Mutating a nanobody against a bacterial ankyrin repeat protein

The target is an ankyrin repeat domain-containing protein from a Gammaproteobacteria bacterium: MRCARFKQSLSGLPVSLTLLPNGVTITETENENIGSASLFNAIIKHQTNMIRSLLRVGIDLNTRNIEGTTPLMAAAEYGVEDITRILLENGASTTALNNDNESAYDIAVKNKHFDIAKLISPDEKITPSPG

The starting nanobody, numbered sequentially along its chain, is: QVQLVESGGGLVQAGGSLRLSCAASGFTFSDYNMAWYRQAPGKEREWVAAIHSSGDETRYADSVKGRFTISRDNAKNTVYLQMNSLKPEDTAVYYCNVKLYSYEYGYDEYWGQGTQVTVSA

Predicted structure:
């Protein structure tokens, strides 16, 4: 079993290091900043193992990008079903709204990812346009 | 047919309050998010507030945070905008908005006719 290794910081205190699946080693402070960008990138590129690793190290799965987009919304937009399931299993908010007033469900419907829309909201909210 | 009818606008002095209402019909109101927008003379329409279909999530434009509260009553098919601490820059026509997402076409978007809010110094 590989134990976490500590290296001595410039202040003399131990610094915890996290090893990511791509071989990159980061500090806890870098983990918070890099993790948000890495989470969205991993969703877009369908990197399921990276998603699991980022969640394991405690990346905020309800973080928002500049457009107000959450990770669940990004998974809904790009139609990534397995990442959608992982995010839902880890308690991703299904009611958050982006800067266009859309939930992850709305984004899934807008992008015609109807299987994903059903995963996010089992209630059938997909209806034809009126009239 | 989808209809959104705003009411509750008027003339009010700075620091005052108004409550806007939007009565909705022609769709299953409880299934959809609702939003308020506003348009001042000579300006583009801008978003003000939004509320999730469940009522559990709200969002506000930075310019109105802490002063405006959006709410909904799904039994009455009505969305509200409580506007407190009004400023002259809040003067605008206020519009109710809904995006009706269709699995065939993406979405349709509907607007009310608006209600005028005028805030005097």
């Amino acid at each position: 079993m590989r134990c976490a290794r500590f290296k001595q910081s410039l202040s003399g205190l131990p610094v915890s290091l996290t090893l990511l699946p791509n071989g990159v080693t980061i500090t806890e402070t870098e983990n918070e900043n890099i993790g948000s960008a890495s989470l969205f990138n991993a969703i877009i590129k369908h990197q399921t193992n990276m998603i699991r690793s980022l969640l394991r190290v405690g990346i905020d799965l309800n973080t928002r990008n500049i457009e107000g987009t959450t990770p669940l919304m990004a998974a809904a937009e790009y139609g990534v079903e397995d990442i959608t399931r992982i995010l839902l299993e880890n308690g991703a908010s299904t009611t958050a709204l982006n800067n266009d007033n859309e939930s992850a469900y709305d984004i899934a419907v807008k992008n015609k990812h109807f299987d994903i829309a059903k995963l996010i909201s089992p209630d059938e909210k997909i209806t034809p346009s009126p009239g | 047919q989808v209809q959104l009818v705003e009411s509750g606008g008027g003339l009010v002095q700075a620091g005052g309050s108004l409550r806007l209402s939007c009565a909705a019909s022609g769709f299953t109101f409880s299934d959809y998010n609702m939003a308020w927008y506003r348009q001042a003379p000579g300006k583009e329409r801008e978003w003000v507030a939004a509320i999730h279909s469940s009522g559990d999530e709200t969002r506000y434009a930075d310019s109105v945070k802490g002063r405006f509260t959006i709410s909904r009553d799904n039994a009455k098919n009505t969305v509200y905008l409580q506007m407190n601490s009004l400023k002259p820059e809040d003067t605008a026509v206020y519009y109710c908005n809904v995006k009706l997402y269709s699995y065939e076409y993406g979405y349709d978007e509907y607007w009310g006719q608006g209600t005028q809010v005028t805030v005097s110094a």

Every structure and outcome here is a computed prediction, not a laboratory measurement.

Q: Binder Asn33 in CDR1 hydrogen-bonds to target Asp106 and the backbone of Asn101, while binder His52 in CDR2 packs against target Thr95 and Leu97. Is Asn33→Ser with His52→Arg predicted to bind more strongly, more weakly or the same?

A: Much more weakly, and no reliable pose emerges. Serine may be too short to bridge both partners, or arginine too long for its site. The starting nanobody remains the running best.

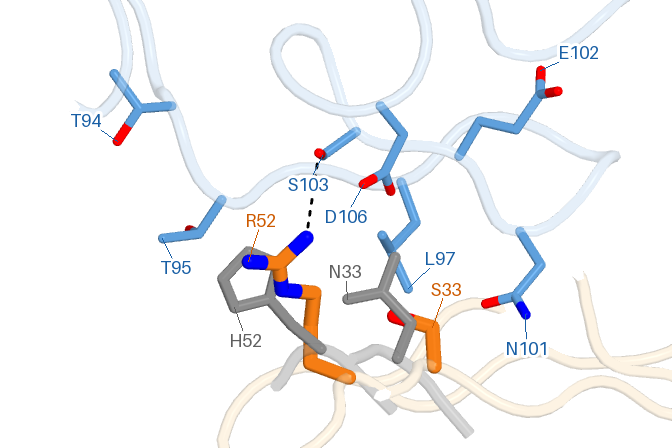
Asn33→Ser and His52→Arg near target Thr95, Leu97, Asn101 and Asp106, with old side chains gray, new ones orange and target residues blue. The close-ups each come from a single predicted structure, whose polar contacts are dashed; the discussion ignores those that don't recur across predictions.

Q: In CDR3, binder Lys99 hydrogen-bonds to the backbone of target Asp100, and binder Asp108 grazes target Ser129 and Pro130. Could Lys99→Asp with Asp108→Leu tighten the modelled hold?

A: No, the predicted hold is far looser and the placement uncertain. Asp99 would put negative charge near target Asp100 and Glu102, a plausible cause, though Leu108 may contribute.

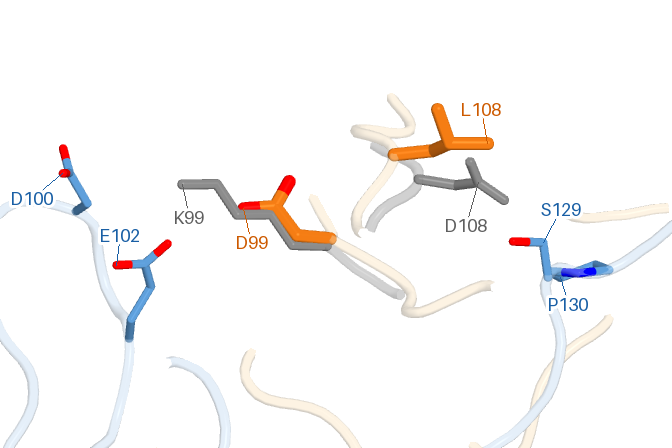
Lys99→Asp and Asp108→Leu, overlaid on the earlier pose, near target Asp100, Glu102, Ser129 and Pro130.

Q: Binder Tyr101 in CDR3 hydrogen-bonds to target Glu102 and packs against it, Asp106 and Val109. Binder Ser102 rests on target Ser129. What would you expect from Tyr101→Lys, Ser102→Leu and Asp108→His together?

A: Expect much weaker binding, with no dependable pose. A flexible lysine may replace the broad ring poorly, but three simultaneous mutations leave the cause open.

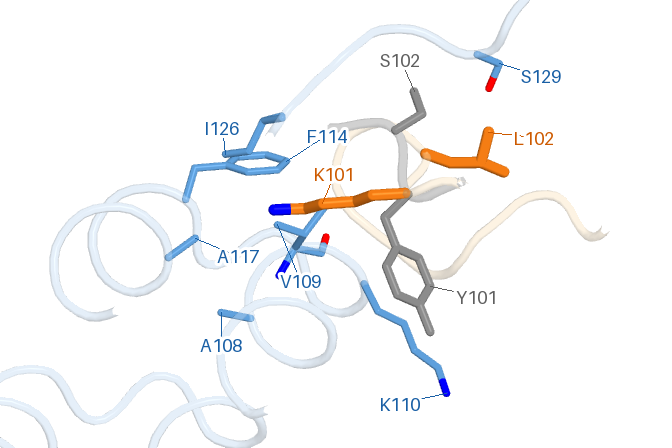
Tyr101→Lys and Ser102→Leu, overlaid on the earlier pose, near target Val109, Lys110, Phe114 and Ser129.

Q: Tyr101→Val replaces the same ring, and Tyr110→Trp enlarges a binder CDR3 residue that only brushes target Pro130. Should this design bind worse than the running best?

A: Yes, it is predicted to bind worse, and its position is unresolved. Valine probably covers less of the target helix carrying Asp106 and Val109, although the tryptophan could also interfere.

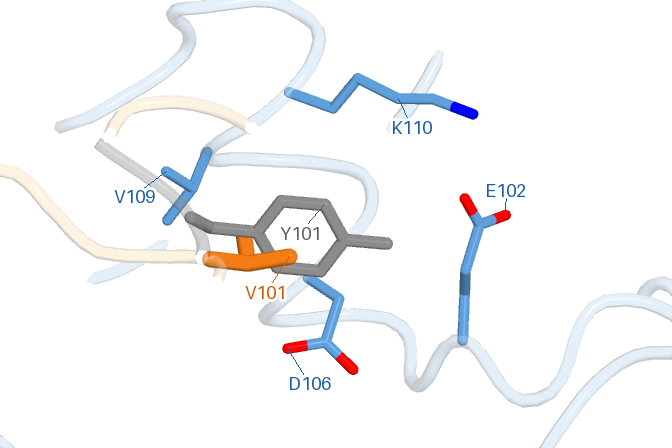
Tyr101→Val near target Glu102, Asp106, Val109 and Lys110.

Q: Tyr110→Phe alone removes the hydroxyl from the binder residue beside target Pro130. How does this affect the computed favourability of binding?

A: It is essentially unaffected. Phe110 makes no consistent target contact, so the hydroxyl seems to matter little here. The mutation is not kept.

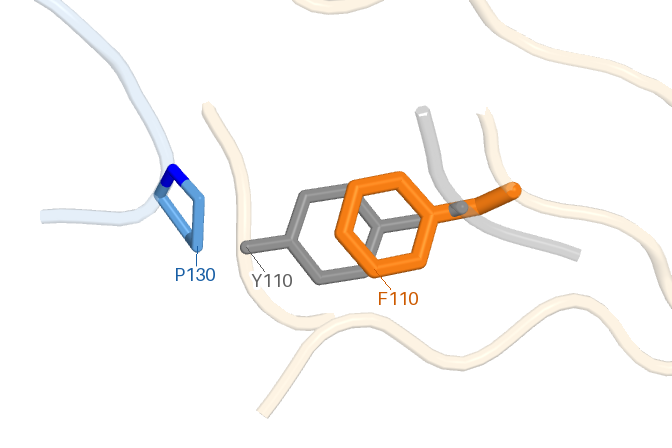
Tyr110→Phe near target Pro130.

Q: Binder Glu57 in CDR2 forms a salt bridge with target Arg64 and packs against Thr95, Ala96 and Leu97. Pair Glu57→Gln with Asn33→Tyr, replacing the binder's link to target Asn101 and Asp106. Which prediction fits: stronger binder, weaker binder or no change?

A: A much weaker binder, with no trustworthy pose. Tyrosine may be too bulky to reproduce asparagine's hydrogen bonds. Glutamine also gives up the charge, and the two effects cannot be separated.

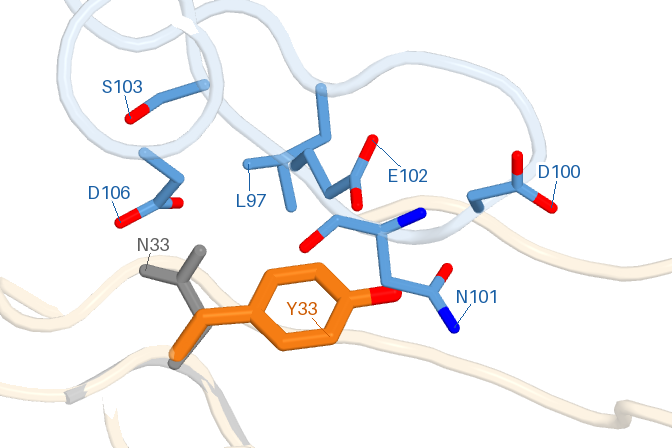
Asn33→Tyr, overlaid on the earlier pose, near target Leu97, Asn101 and Asp106.

Q: His52→Met changes only the binder ring lying against target Thr95 and Leu97. Could it give a tighter predicted hold?

A: No, the modelled hold is far looser, and the binder finds no convincing position. This single mutation shows that the predictions depend on position 52. Histidine's flat shape or polar nitrogens probably supply something a flexible, nonpolar chain cannot.

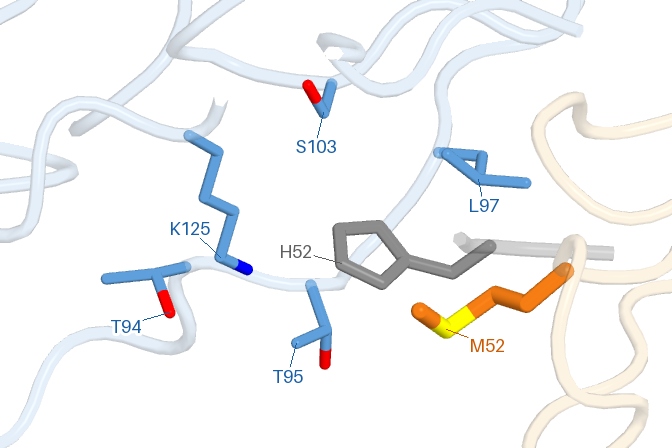
His52→Met near target Thr94, Thr95 and Leu97.

Q: Binder Ser53 in CDR2 lightly touches target Lys125, and binder Ser102 packs against target Ser129. What would you expect from Ser53→Glu with Ser102→Thr?

A: Expect weaker binding, likely, with an uncertain pose. Glutamate near lysine looks attractive and threonine adds only a methyl group, so the contacts offer no clear explanation.

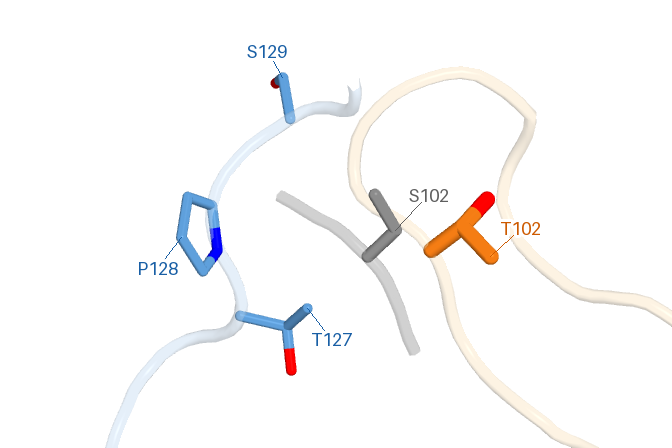
Ser102→Thr near target Thr127, Pro128 and Ser129.

Q: Binder Ala50 in CDR2 packs against target Asn101, and the binder's Tyr101 hydrogen-bonds to target Glu102. Should Ala50→Ser with Tyr101→Phe bind worse than the running best?

A: Yes, the prediction is worse, without a well-defined complex. Phenylalanine keeps the ring but loses the hydroxyl, which may matter beside acidic residues. Serine could also disturb the packing at position 50.

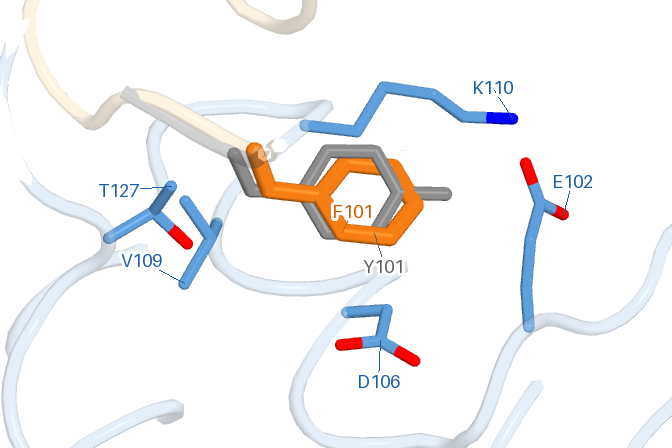
Tyr101→Phe near target Glu102, Asp106 and Val109.

Q: Binder Asp31 in CDR1 packs against target Lys125. In CDR3, binder Glu104 and Tyr105 skim target Lys112 and Ser129, respectively. How do Asp31→Phe, Glu104→Tyr and Tyr105→Glu together affect the computed favourability of binding?

A: It goes up, and this design becomes the running best. Binder Phe31 packs against target Lys125 and hydrogen-bonds to it through the backbone. Binder Tyr104 meets target Pro130, while Glu105 has no lasting contact. Target Asn101 trades hydrogen bonds with framework Tyr37 and Trp47 for one with binder Arg59, which loses its bond to the backbone of target Leu97. Added packing along the target's tail may help, but no single mutation can take the credit.

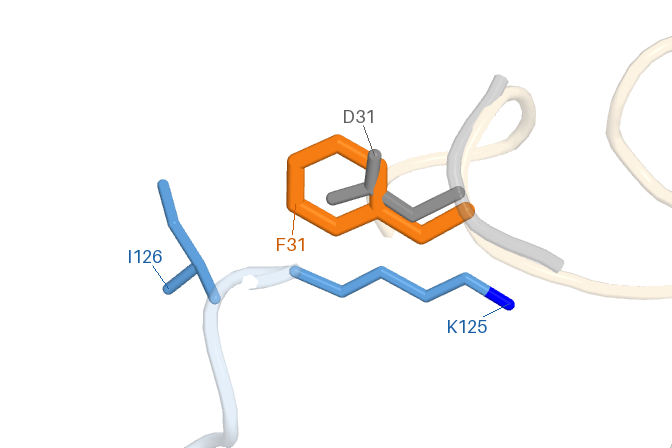
Asp31→Phe near target Lys125 and Ile126.

Q: In the running best, binder His52 lies against target Thr95 and Leu97, binder Glu57 against target Thr95 and Ala96, and binder Tyr107 in CDR3 has no stable contact. Is the combination His52→Asp, Glu57→Asp and Tyr107→Ala predicted to be stronger, weaker or unchanged?

A: Much weaker, with no credible placement. Losing histidine is a likely contributor, given the methionine result, though the other mutations may add to it.

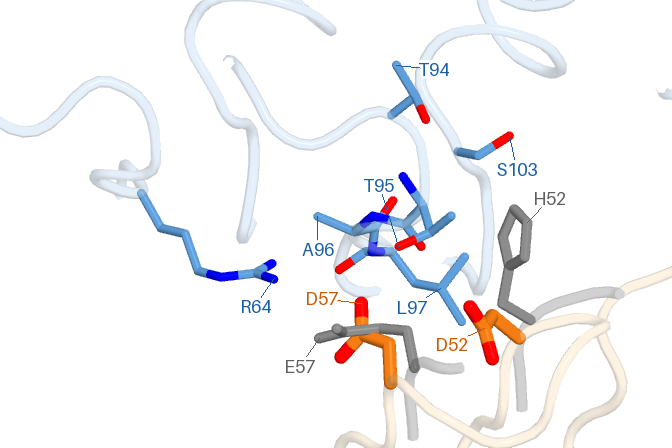
His52→Asp and Glu57→Asp near target Arg64, Thr95, Ala96 and Leu97.

Q: Now Glu57→Asp shortens the binder side chain on target Thr95 and Ala96, while Tyr107→Phe removes a hydroxyl from a ring with no regular partner. Could this pair tighten the modelled hold?

A: Yes, the predicted hold is tighter, making this the running best. Binder Asp57 packs against and hydrogen-bonds to target Thr95, and binder Phe107 lies against target Glu102, Asp106 and Lys110. Binder Lys99 gains a salt bridge to target Glu102, and binder Tyr103 reaches target Lys112. Binder Tyr101 shifts its hydrogen bond from target Glu102 to Asp106 and leaves Lys110.

A better-seated CDR3 may explain the gain, though neither mutation is isolated. Since Asp57 is tolerated here, the previous loss probably comes from Asp52 or Ala107.

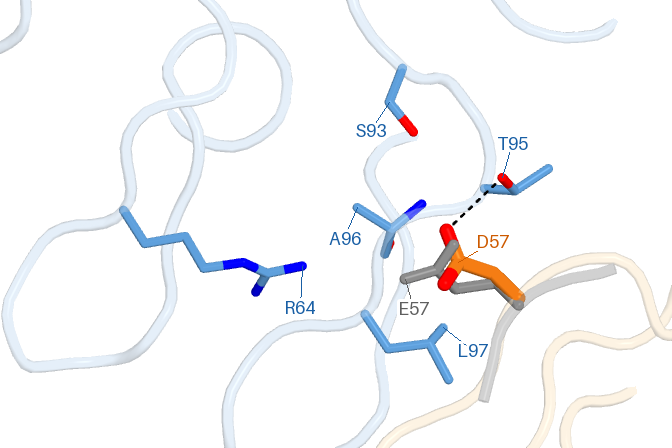
Glu57→Asp near target Arg64, Thr95, Ala96 and Leu97.

Q: Asp57→Phe alone replaces the binder's hydrogen-bonding partner for target Thr95 with an aromatic ring. What would you expect?

A: Expect stronger binding, probably, and this becomes the running best. Binder Phe57 spreads across target Thr95, Ala96 and Leu97, and binder Asn33 now also packs against Leu97. Covering this loop's nonpolar surface seems to outweigh the lost hydrogen bond. The gain comes even though binder Tyr103 leaves its packing on target Lys112, and binder Arg59 sits near the likewise positive target Arg64.

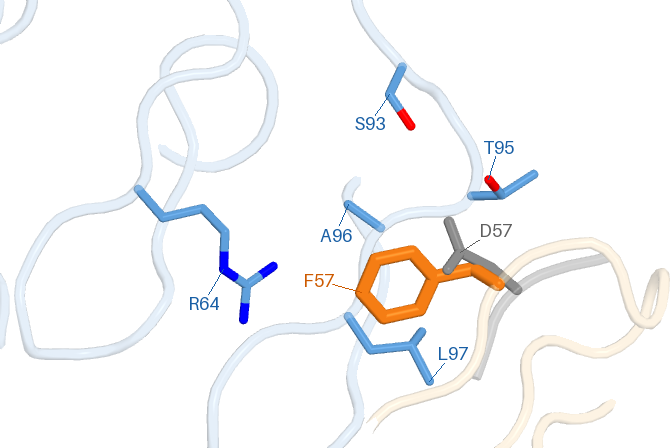
Asp57→Phe near target Arg64, Thr95, Ala96 and Leu97.

Q: Binder Phe31 packs against target Lys125 and Ile126, with a backbone hydrogen bond to Lys125. Should Phe31→Leu bind worse than the running best?

A: No, it is predicted to bind about the same. Binder Leu31 packs against target Glu124 instead, suggesting that this stretch accommodates either hydrophobic side chain. Phe31 stays.

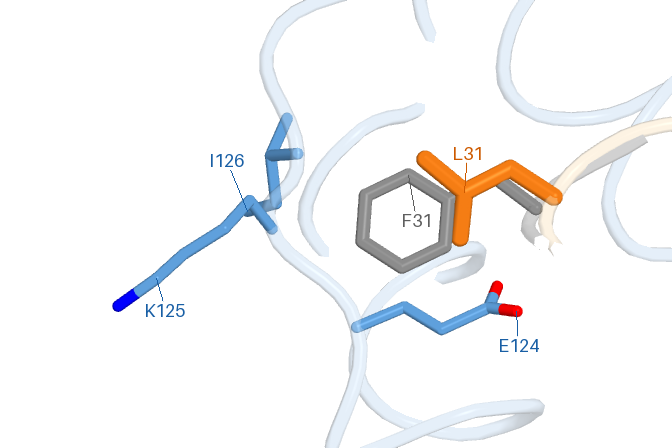
Phe31→Leu near target Glu124, Lys125 and Ile126.

Q: Binder Arg59 in CDR2 packs against target Leu97 and Asn99 and hydrogen-bonds to Asn99, Asn101 and the backbone of Asn98. Binder Asn33 still bridges target Asn101 and Asp106, and binder Ser53 brushes target Lys125. How do Asn33→Val, Ser53→Pro and Arg59→Met affect the computed favourability of binding?

A: It drops sharply, and the pose becomes unreliable. Valine and methionine cannot supply those side-chain hydrogen bonds, which may outweigh any relief of repulsion from target Arg64. Proline could also distort CDR2.

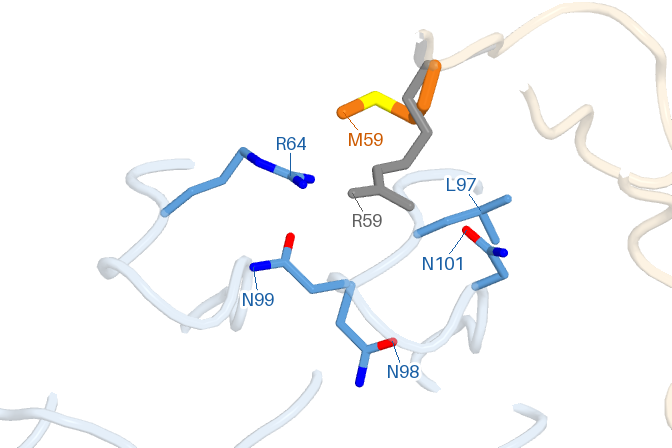
Arg59→Met, overlaid on the earlier pose, near target Arg64, Leu97, Asn98, Asn99 and Asn101.

Q: Phe31→Leu changes the binder's contact with target Lys125 and Ile126, Asn33→Leu its link to target Asn101 and Asp106, and Phe107→Asp its ring on target Glu102, Asp106 and Lys110. Is the predicted result a stronger binder, a weaker binder or no change?

A: A much weaker binder, with no settled pose. Leu31 is tolerated alone, so suspicion falls on Leu33, whose side chain cannot hydrogen-bond, and Asp107, which would face two acidic target residues.

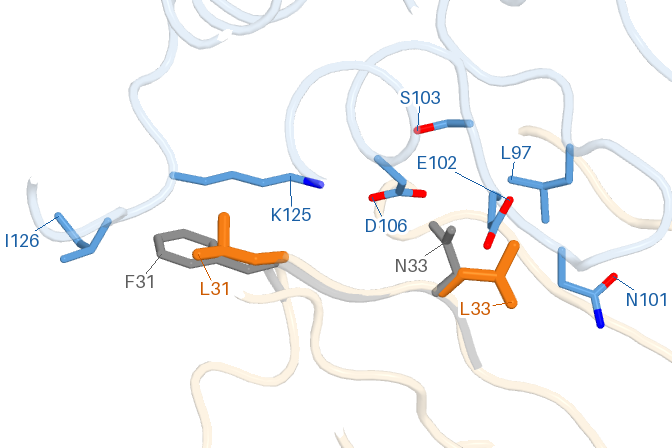
Phe31→Leu and Asn33→Leu, overlaid on the earlier pose, near target Asn101, Asp106, Lys125 and Ile126.

The overall best carries Asp31→Phe, Glu57→Phe, Glu104→Tyr, Tyr105→Glu and Tyr107→Phe. It is predicted to bind far better than the start, with a confidently modelled interface.

Its sequence is: QVQLVESGGGLVQAGGSLRLSCAASGFTFSFYNMAWYRQAPGKEREWVAAIHSSGDFTRYADSVKGRFTISRDNAKNTVYLQMNSLKPEDTAVYYCNVKLYSYYEGFDEYWGQGTQVTVSA

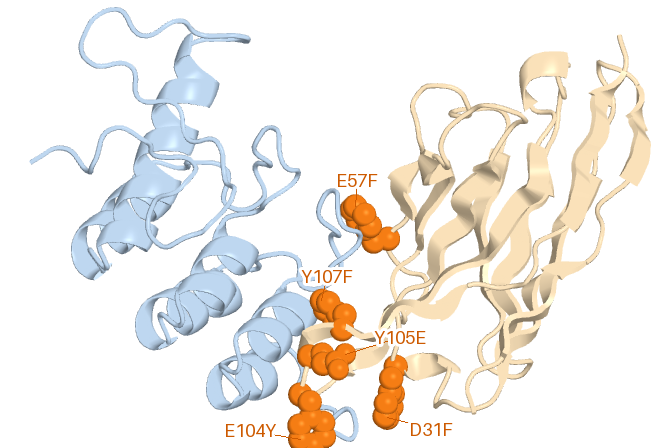
The final complex, with the target pale blue, the binder pale orange and side chains that differ from the start as orange spheres.

Against this target, the predictions favor a polar core flanked by rings. Binder Asn33, Arg59 and Lys99 supply hydrogen bonds to the target's Asn98–Asn101 loop, with Asn33 also reaching Asp106 and Lys99 pairing with Glu102. Small binder Ala50 packs against target Asn101. Every design replacing one of these fares worse, though always alongside other mutations.

On the target's Thr95–Leu97 stretch, the predictions favor histidine at binder position 52 and phenylalanine at 57, the two preferences supported by single mutations. Across the target helix carrying Asp106, Val109 and Lys110, they favor binder Tyr101, with its hydroxyl, and Phe107. Binder Tyr103 covers target Phe114 and Pro128. Binder position 31 accepts phenylalanine or leucine, and 110 accepts tyrosine or phenylalanine.

The predictions argue against replacing binder His52 and, more tentatively, against changing Asn33, stripping hydrogen-bond donors from 59 or 101, or placing acidic side chains at 99 or 107, where the target is already acidic.